# Fitting a nanobody to an Arm DNA-binding domain

A site that mixes oily and charged side chains poses a chemical problem: burying the first is favorable, but taking water away from the second is costly unless they find new partners. The target here, an Arm DNA-binding domain-containing protein from Aeromonadaceae, presents such a mixture across its helices, strands and loops.

The target sequence is: MGSIRSREGKLFFDFHYQMIRCREQTLLKDTKLNRCKLEKIMGEIDGAIRLGRFIYRDYFPNSKRCAQFDQCDVATQQLIASQPESPSLISNMCHRRCKNDPLTPE

The starting binder, a 117-residue nanobody, is: QVQLVESGGGLVQSGDSLRLSCTASGRSLRFYRWGWYRQAPGKRRELVADIDFLGDPNYADSVKGRFTISRDNTKDTVYLQMNSLKPEDTAVYYCNAGHFFGPGEYWGKGTQVTVSS

The two are predicted to dock like this:
């Protein structure tokens, strides 16, 4: 299970994929809203890895790690193309639990 | 190898409406912020509107209430509905897609919008 962490005021993804520790730096400042949005994406990544549907380049197209994973991800791409598109793990609905979301009834 | 292609520009009269479309070809831009920028002759390119991957829009003050941005992820297309057009809206309109949290960015070639009085 991955996490969103902060370094020098900027957020990064920290997770494992294919038994490799992956840290992907973002350009986003560490704010509650940005962290909430990235945590939704991290949850989607965790779910996609569990389901065998994760494609590294789809999330991190400019990462140097893409070459490392592209070959094994080809099989995943072919599997996804042969099946109907799965629902996104990030729903079309806003996540209601973000602290900056005015729709949360807490 | 992503290309952004704008359409829907043209010559219209003050008070008219236009709808711009921008379609991505190549691959899906799911985690991208899509935006429209415009540049009038002799002026800097300026943001008109953008929409993040969650569908939350943002507008320049000069177009609030008149322009509406929307996106259709199933068609890899973003739209700009421009109502109550003014001569001041005359510009080349550019589609842009920038990665929400990373450095990747694409620009279209632009479409001309001309509003006569």
């Amino acid at each position: 299970m991955g996490s969103i962490r902060s370094r020098e005021g900027k957020l990064f993804f920290d997770f494992h994929y294919q038994m490799i520790r992956c840290r992907e730096q973002t350009l986003l400042k560490d704010t509650k809203l940005n962290r909430c949005k990235l945590e939704k994406i991290m949850g989607e990544i965790d779910g996609a890895i569990r389901l065998g549907r994760f494609i590294y380049r789809d999330y991190f197209p400019n990462s140097k790690r893409c070459a490392q994973f592209d070959q094994c991800d080809v099989a995943t791409q072919q599997l996804i193309a042969s099946q109907p598109e799965s629902p996104s793990l990030i729903s079309n609905m806003c996540h209601r639990r973000c602290k900056n979301d005015p729709l949360t009834p807490e | 190898q992503v290309q952004l292609v704008e359409s829907g520009g043209g010559l219209v009269q003050s008070g008219d409406s236009l709808r711009l479309s921008c379609t991505a070809s190549g691959r899906s831009l799911r985690f991208y912020r899509w935006g429209w920028y415009r540049q009038a002759p002799g002026k800097r390119r300026e943001l008109v509107a953008d929409i993040d991957f969650l569908g939350d829009p943002n507008y320049a003050d000069s177009v609030k209430g008149r322009f509406t941005i929307s996106r259709d992820n199933t068609k890899d297309t973003v739209y700009l509905q421009m109502n109550s057009l003014k001569p001041e809206d005359t510009a080349v309109y550019y589609c842009n897609a920038g990665h929400f949290f990373g450095p990747g960015e694409y620009w279209g070639k632009g479409t001309q919008v001309t509003v006569s009085s």

Every structure and binding outcome below is predicted by computer, and none has been measured. Residues are numbered sequentially along each chain, not by an antibody scheme. Each trial alters the template, meaning the best design so far, in one or more of its binding loops, CDR1, CDR2 and CDR3.

## CDR1 and CDR2 along the target's helices

Trial 1 makes two changes, F31→L in CDR1 and D52→N in CDR2. In the template, F31 rests against the target's I41 and Y59, while D52 forms a salt bridge with its K37. Versus the template, the variant is predicted to bind more weakly, and it is set aside. L31 keeps only Y59, N52 has no steady partner, and the binder's L54 and F100 lose contacts while its Y32 gains one. Losing the charge pair may contribute, but neither change is tested alone.

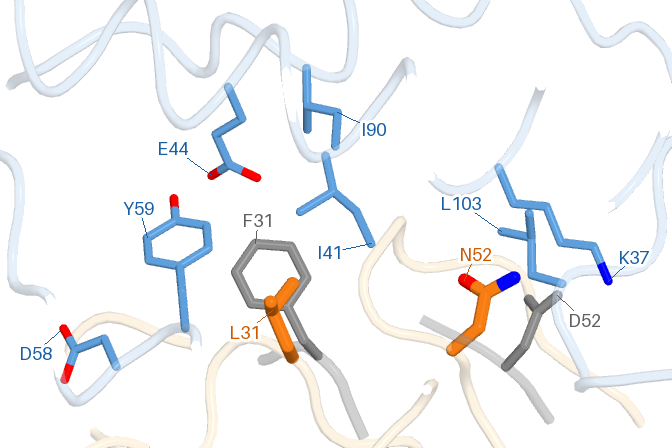
F31→L and D52→N, with old side chains gray, new ones orange, and target residues including K37, I41 and Y59 blue. In every panel, a dashed line is a polar contact in that particular model; the description keeps to bonds found in a majority of the models.

## CDR3 and the hydrophobic patch

Trial 2 changes F101→N. This CDR3 phenylalanine lies among the target's F13, T26, L28, L38, I41 and F60, and its backbone hydrogen-bonds to that of L27. As a result of the change, predicted affinity falls sharply. The variant cannot be placed reliably on the target. A small polar amide is probably a poor substitute for a ring in such oily surroundings.

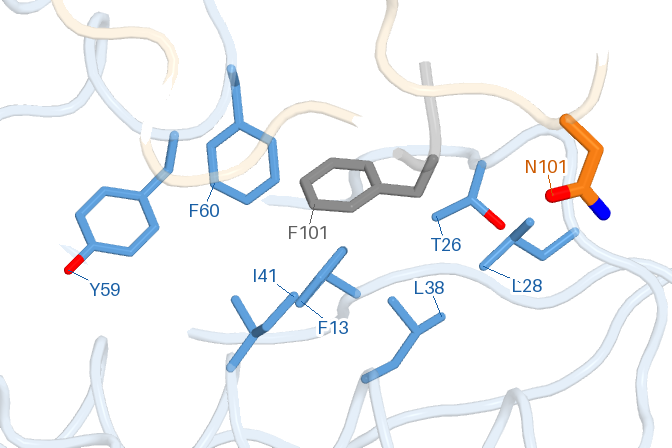
F101→N, laid onto the template's pose, among target residues including F13, L28, L38 and F60.

Trial 3 combines F100→M and P103→V. F100 contacts the target's L28, K37, L38 and I41, and P103 leans on its N62. The pair is expected to leave the binder less able to bind. No dependable pose emerges, so the contacts cannot say whether the lost ring or the lost proline matters more.

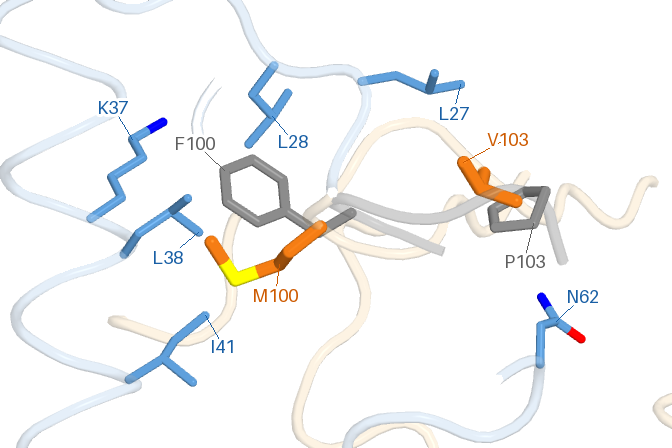
F100→M and P103→V near target L28, K37, L38, I41 and N62.

Trial 4 makes F100→L and F101→L, replacing the neighboring rings that share the target's L28, L38 and I41. In the prediction, these changes make the nanobody bind far worse, and its position is uncertain. Leucine is hydrophobic too, which suggests that the patch asks for size and shape as well as oiliness.

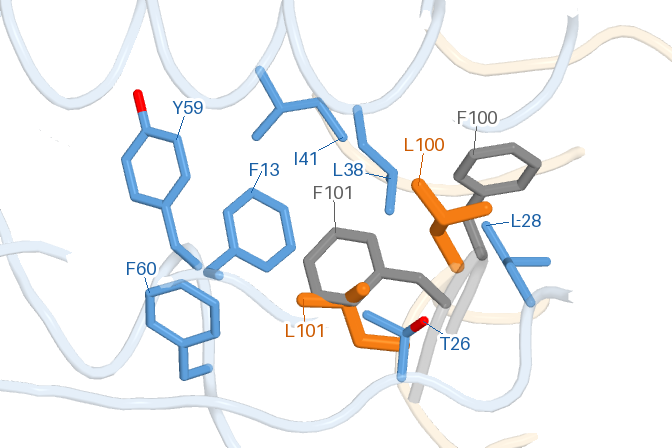
F101→L and F100→L beside target F13, L28, L38, I41 and F60.

## Around and within the patch

Trial 5 changes R30→E in CDR1, where the arginine forms a salt bridge with the target's helical E44. The variant is predicted to associate less readily than the template. Its contacts are unresolved, but repulsion is a likely cause, since the change would put one acid opposite another.

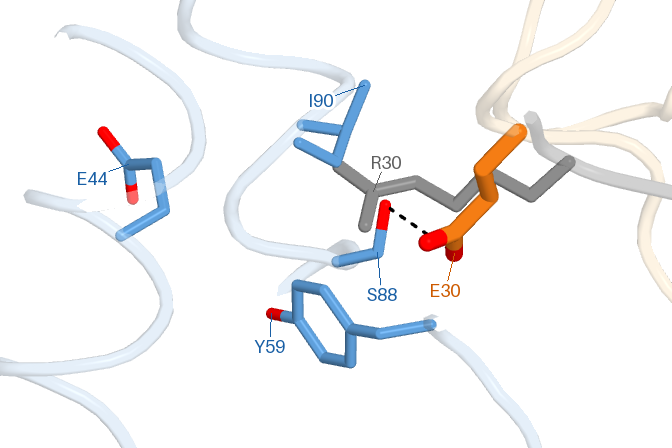
R30→E near target E44 and Y59.

Trial 6 makes P103→G alone, replacing the CDR3 proline that touches the target's N62. Against the template, computed binding is far weaker, with no trustworthy bound arrangement. Proline restricts a backbone and glycine frees it, so this version of CDR3 may rely on the proline to hold its shape.

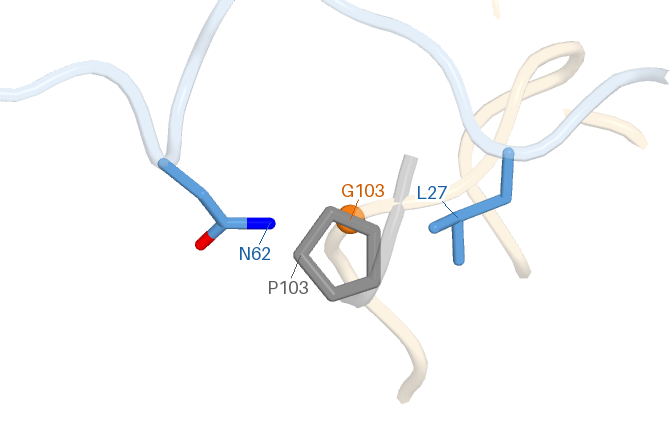
P103→G beside target L27 and N62.

Trial 7 joins L54→W with F100→L and F101→I. L54, in CDR2, lies against the target's K37, and the phenylalanines cover the hydrophobic patch. With these changes, modelled affinity decreases steeply. The prediction settles on no clear pose. The result echoes trial 4 and plausibly reflects the missing rings, leaving the tryptophan's effect unknown.

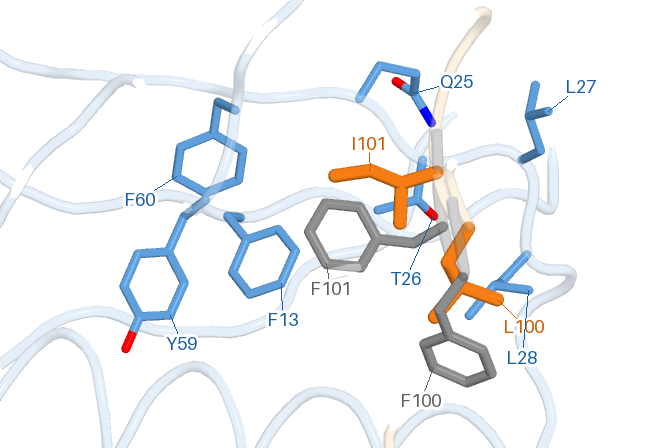
F101→I and F100→L among target F13, T26, L28 and F60.

Trial 8 makes F31→T, F100→S and F101→M, replacing the ring on the target's I41 and Y59 along with both rings on the patch. The variant is expected to be less able to bind, so the starting design remains the template. The binder shifts position: T31 keeps Y59, and S100 only grazes L28. M101 still reaches the target's F13, T26, L28 and L38 and retains the backbone bond to L27. Flexible methionine may partly stand in for phenylalanine, which could explain a milder loss than in trials 4 and 7.

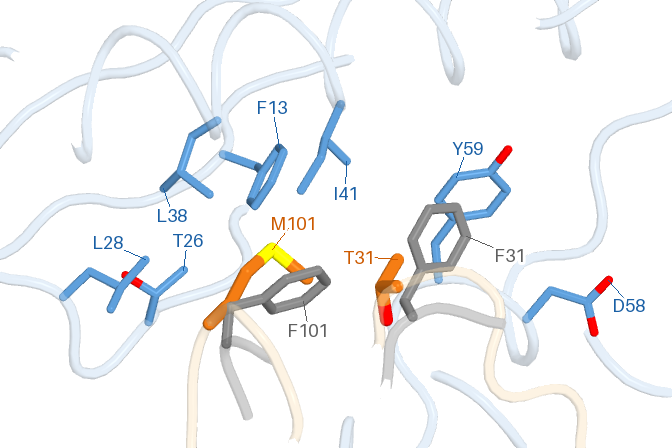
F101→M and F31→T with target F13, T26, L28, L38 and Y59.

## The target's P61–N62 loop and the helix facing CDR2

Trial 9 pairs F31→L with G104→L. F31 sits on the target's I41 and Y59, while G104 in CDR3 scarcely reaches its N62. Together the changes are predicted to make the nanobody bind better, and both enter the template. L104 now lies against the target's P61 and N62, L31 keeps Y59, and the binder's L54 slips off K37. The likely gain comes from a side chain covering surface that glycine left bare, though this is not isolated. F31→L has now appeared in both a loss and a gain, a reminder not to judge a change by its group's result.

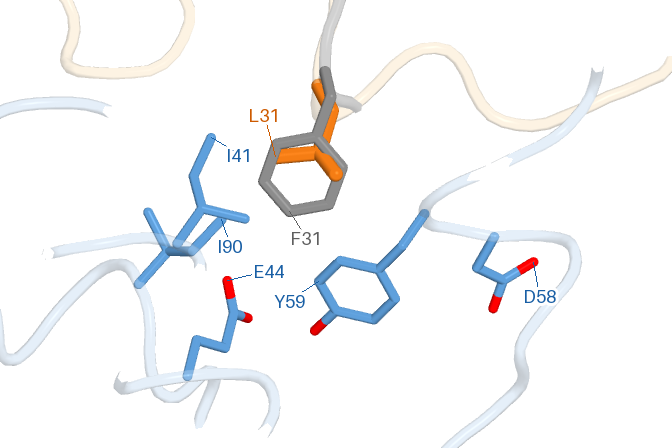
F31→L near target I41, E44, D58 and Y59.

Trial 10 makes F53→A, L54→G and L104→I. F53 contacts the target's I41, L54 brushes its K40 and I90, and L104 covers its P61 and N62. This variant is computed to associate less readily than the template. I104 keeps the leucine's partners, but A53 and G54 make no lasting contact, and the binder's D52 loses its salt bridge to K37. Trimming CDR2 therefore seems the likelier cause.

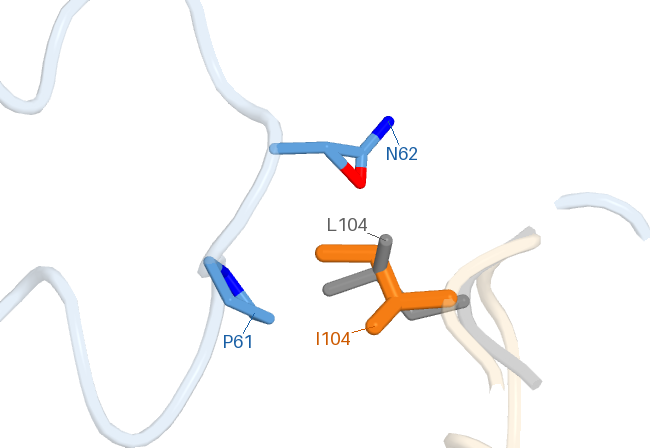
L104→I beside target P61 and N62.

Trial 11 changes G102→Q, at a CDR3 glycine that only skims the target's L27. Compared with the template, the variant is predicted to bind more tightly, and Q102 is carried forward. The glutamine rests against the target's F60 and N62 and hydrogen-bonds to the backbone of N62. Elsewhere, the binder's L54 and D56 pick up the target's K37 and K99, respectively, while P103 leaves N62. This lone change earns the credit, probably because glutamine offers both reach and an amide suited to exposed loop backbone.

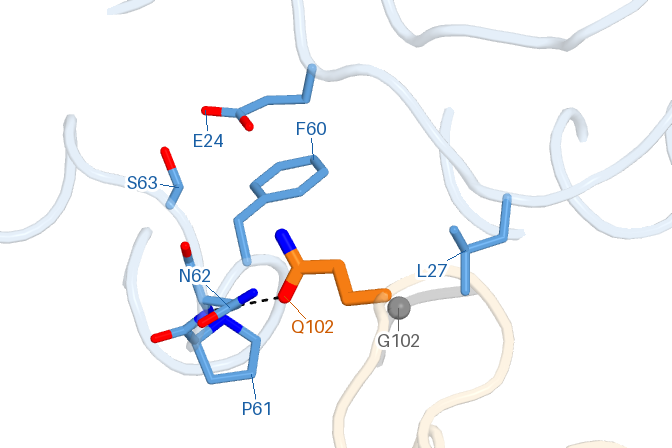
G102→Q with target L27, F60, P61 and N62.

## The helical face and its charges

Trial 12 combines R30→A, F53→L and F100→S. R30 pairs with the target's E44 and hydrogen-bonds to its Y59, F53 touches its K37 and I41, and F100 sits on the patch. As a result, predicted affinity drops greatly. No reliable pose remains to interpret. A charge and two rings disappear at once, and any of these losses could contribute.

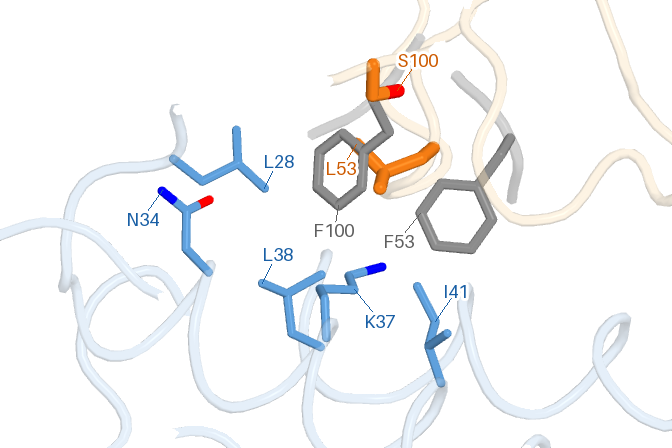
F100→S and F53→L near target L28, K37, L38 and I41.

Trial 13 makes S28→R, R30→K and L54→E. S28 has no steady contact, R30 engages the target's E44 and Y59, and L54 lies against its K37 and K40. These changes are expected to leave the binder better able to bind, and all three join the template. R28 forms a salt bridge with the target's D58. K30 keeps the bridge to E44 while resting on D58 and Y59, and E54 bridges to K37 and K40, although F53 loses touch with K37. Matching charges on both sides probably explains the gain, but the individual shares are unknown.

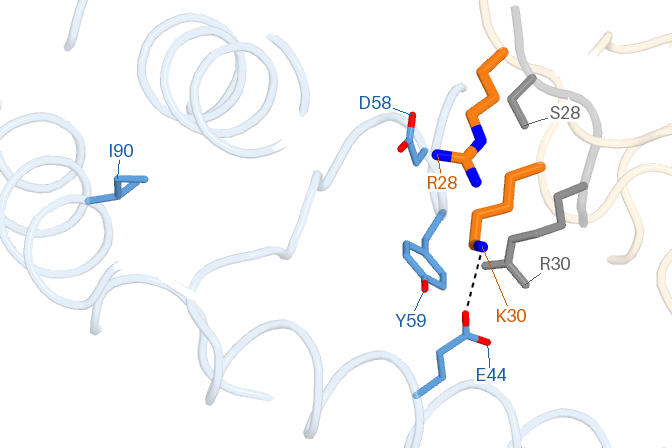
R30→K and S28→R with target E44, D58 and Y59.

Trial 14 makes Y32→D, F53→V and F100→A. Y32 lightly touches the target's P61, F53 meets its I41, and F100 covers its L28, K37, L38 and I41. The changes are predicted to make the nanobody bind far worse, and its placement becomes unclear. Lost aromatic packing is a reasonable explanation. Every variant lacking F100 has fared poorly, though each has carried other changes too.

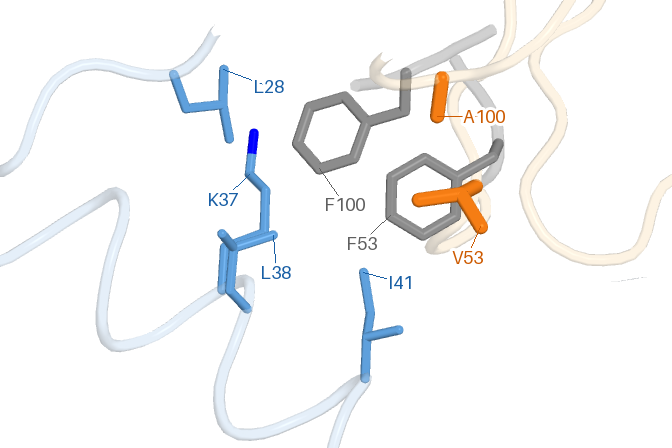
F100→A and F53→V beside target L28, K37, L38 and I41.

## Contacts at the target's I41 and L27

Trial 15 pairs F53→Y with P103→G. F53 rests on the target's I41, and P103 now lies against its L27. The variant is predicted to associate about as readily as the template, which stays unchanged. Y53 keeps I41, suggesting that either ring can serve, while G103 only grazes L27 and N62. The binder's Y32 gains contact with P61, and its E54 loses the bridge to K37.

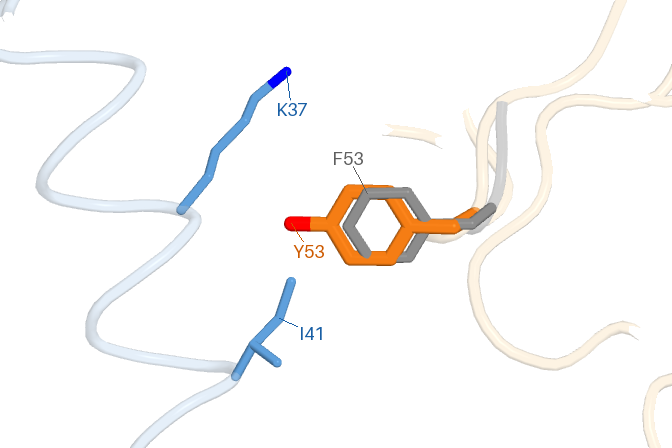
F53→Y near target K37 and I41.

Trial 16 makes P103→G by itself, removing the proline's ring from beside the target's L27. In the prediction, variant and template bind about the same, and the proline is retained. G103 again makes only glancing contact, and the binder's Y32 settles on P61. The same change is very costly in trial 6. Perhaps contacts acquired since, such as those of Q102 and L104, now steady the loop. A change's effect depends on the sequence around it.

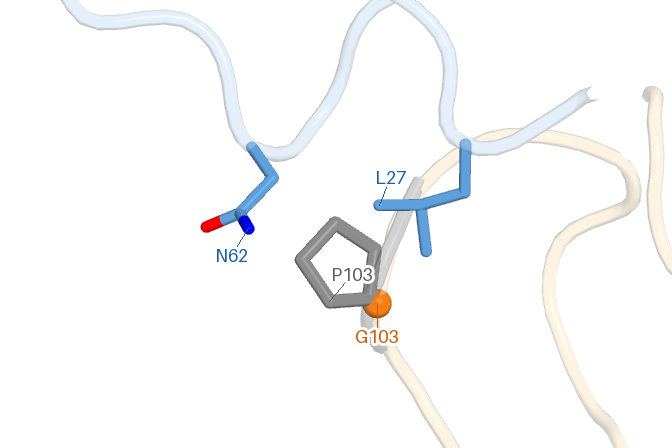
P103→G with target L27 and N62.

## The whole interface

The best design overall is the template from trial 13, predicted to bind far better than the start. It carries S28→R, R30→K, F31→L, L54→E, G102→Q and G104→L, and its interface is modelled with confidence.

Its sequence is: QVQLVESGGGLVQSGDSLRLSCTASGRRLKLYRWGWYRQAPGKRRELVADIDFEGDPNYADSVKGRFTISRDNTKDTVYLQMNSLKPEDTAVYYCNAGHFFQPLEYWGKGTQVTVSS

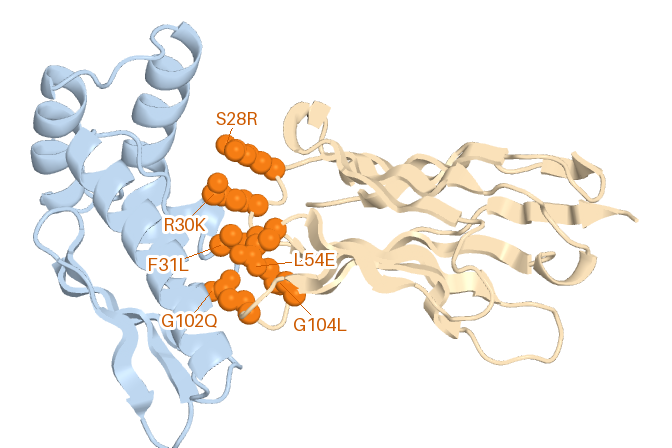
The final complex, with the target pale blue, the binder pale orange, and side chains that differ from the start as orange spheres.

The predictions favor a binder with phenylalanines at 100 and 101, covering the target's hydrophobic patch around F13, L28, L38 and I41. Hydrogen bonds frame this core, from the binder's H99 to the backbone of Y59 and from the backbone of F101 to that of L27. Along the target's F60–N62 loop, they favor glutamine at binder position 102 and, less directly tested, leucine at 104. Binder position 53 appears to suit an aromatic ring against I41.

Around the core, the favored charges complement the target's: positive at binder positions 28 and 30, facing D58 and E44, and negative at 54, facing K37 and K40. The predictions discourage an acid at 30, small, polar or aliphatic replacements for the CDR3 rings, and stripping the side chains from 53 and 54 together. They tolerate glycine at 103 in the improved design but not in the starting one, so proline remains the safer choice.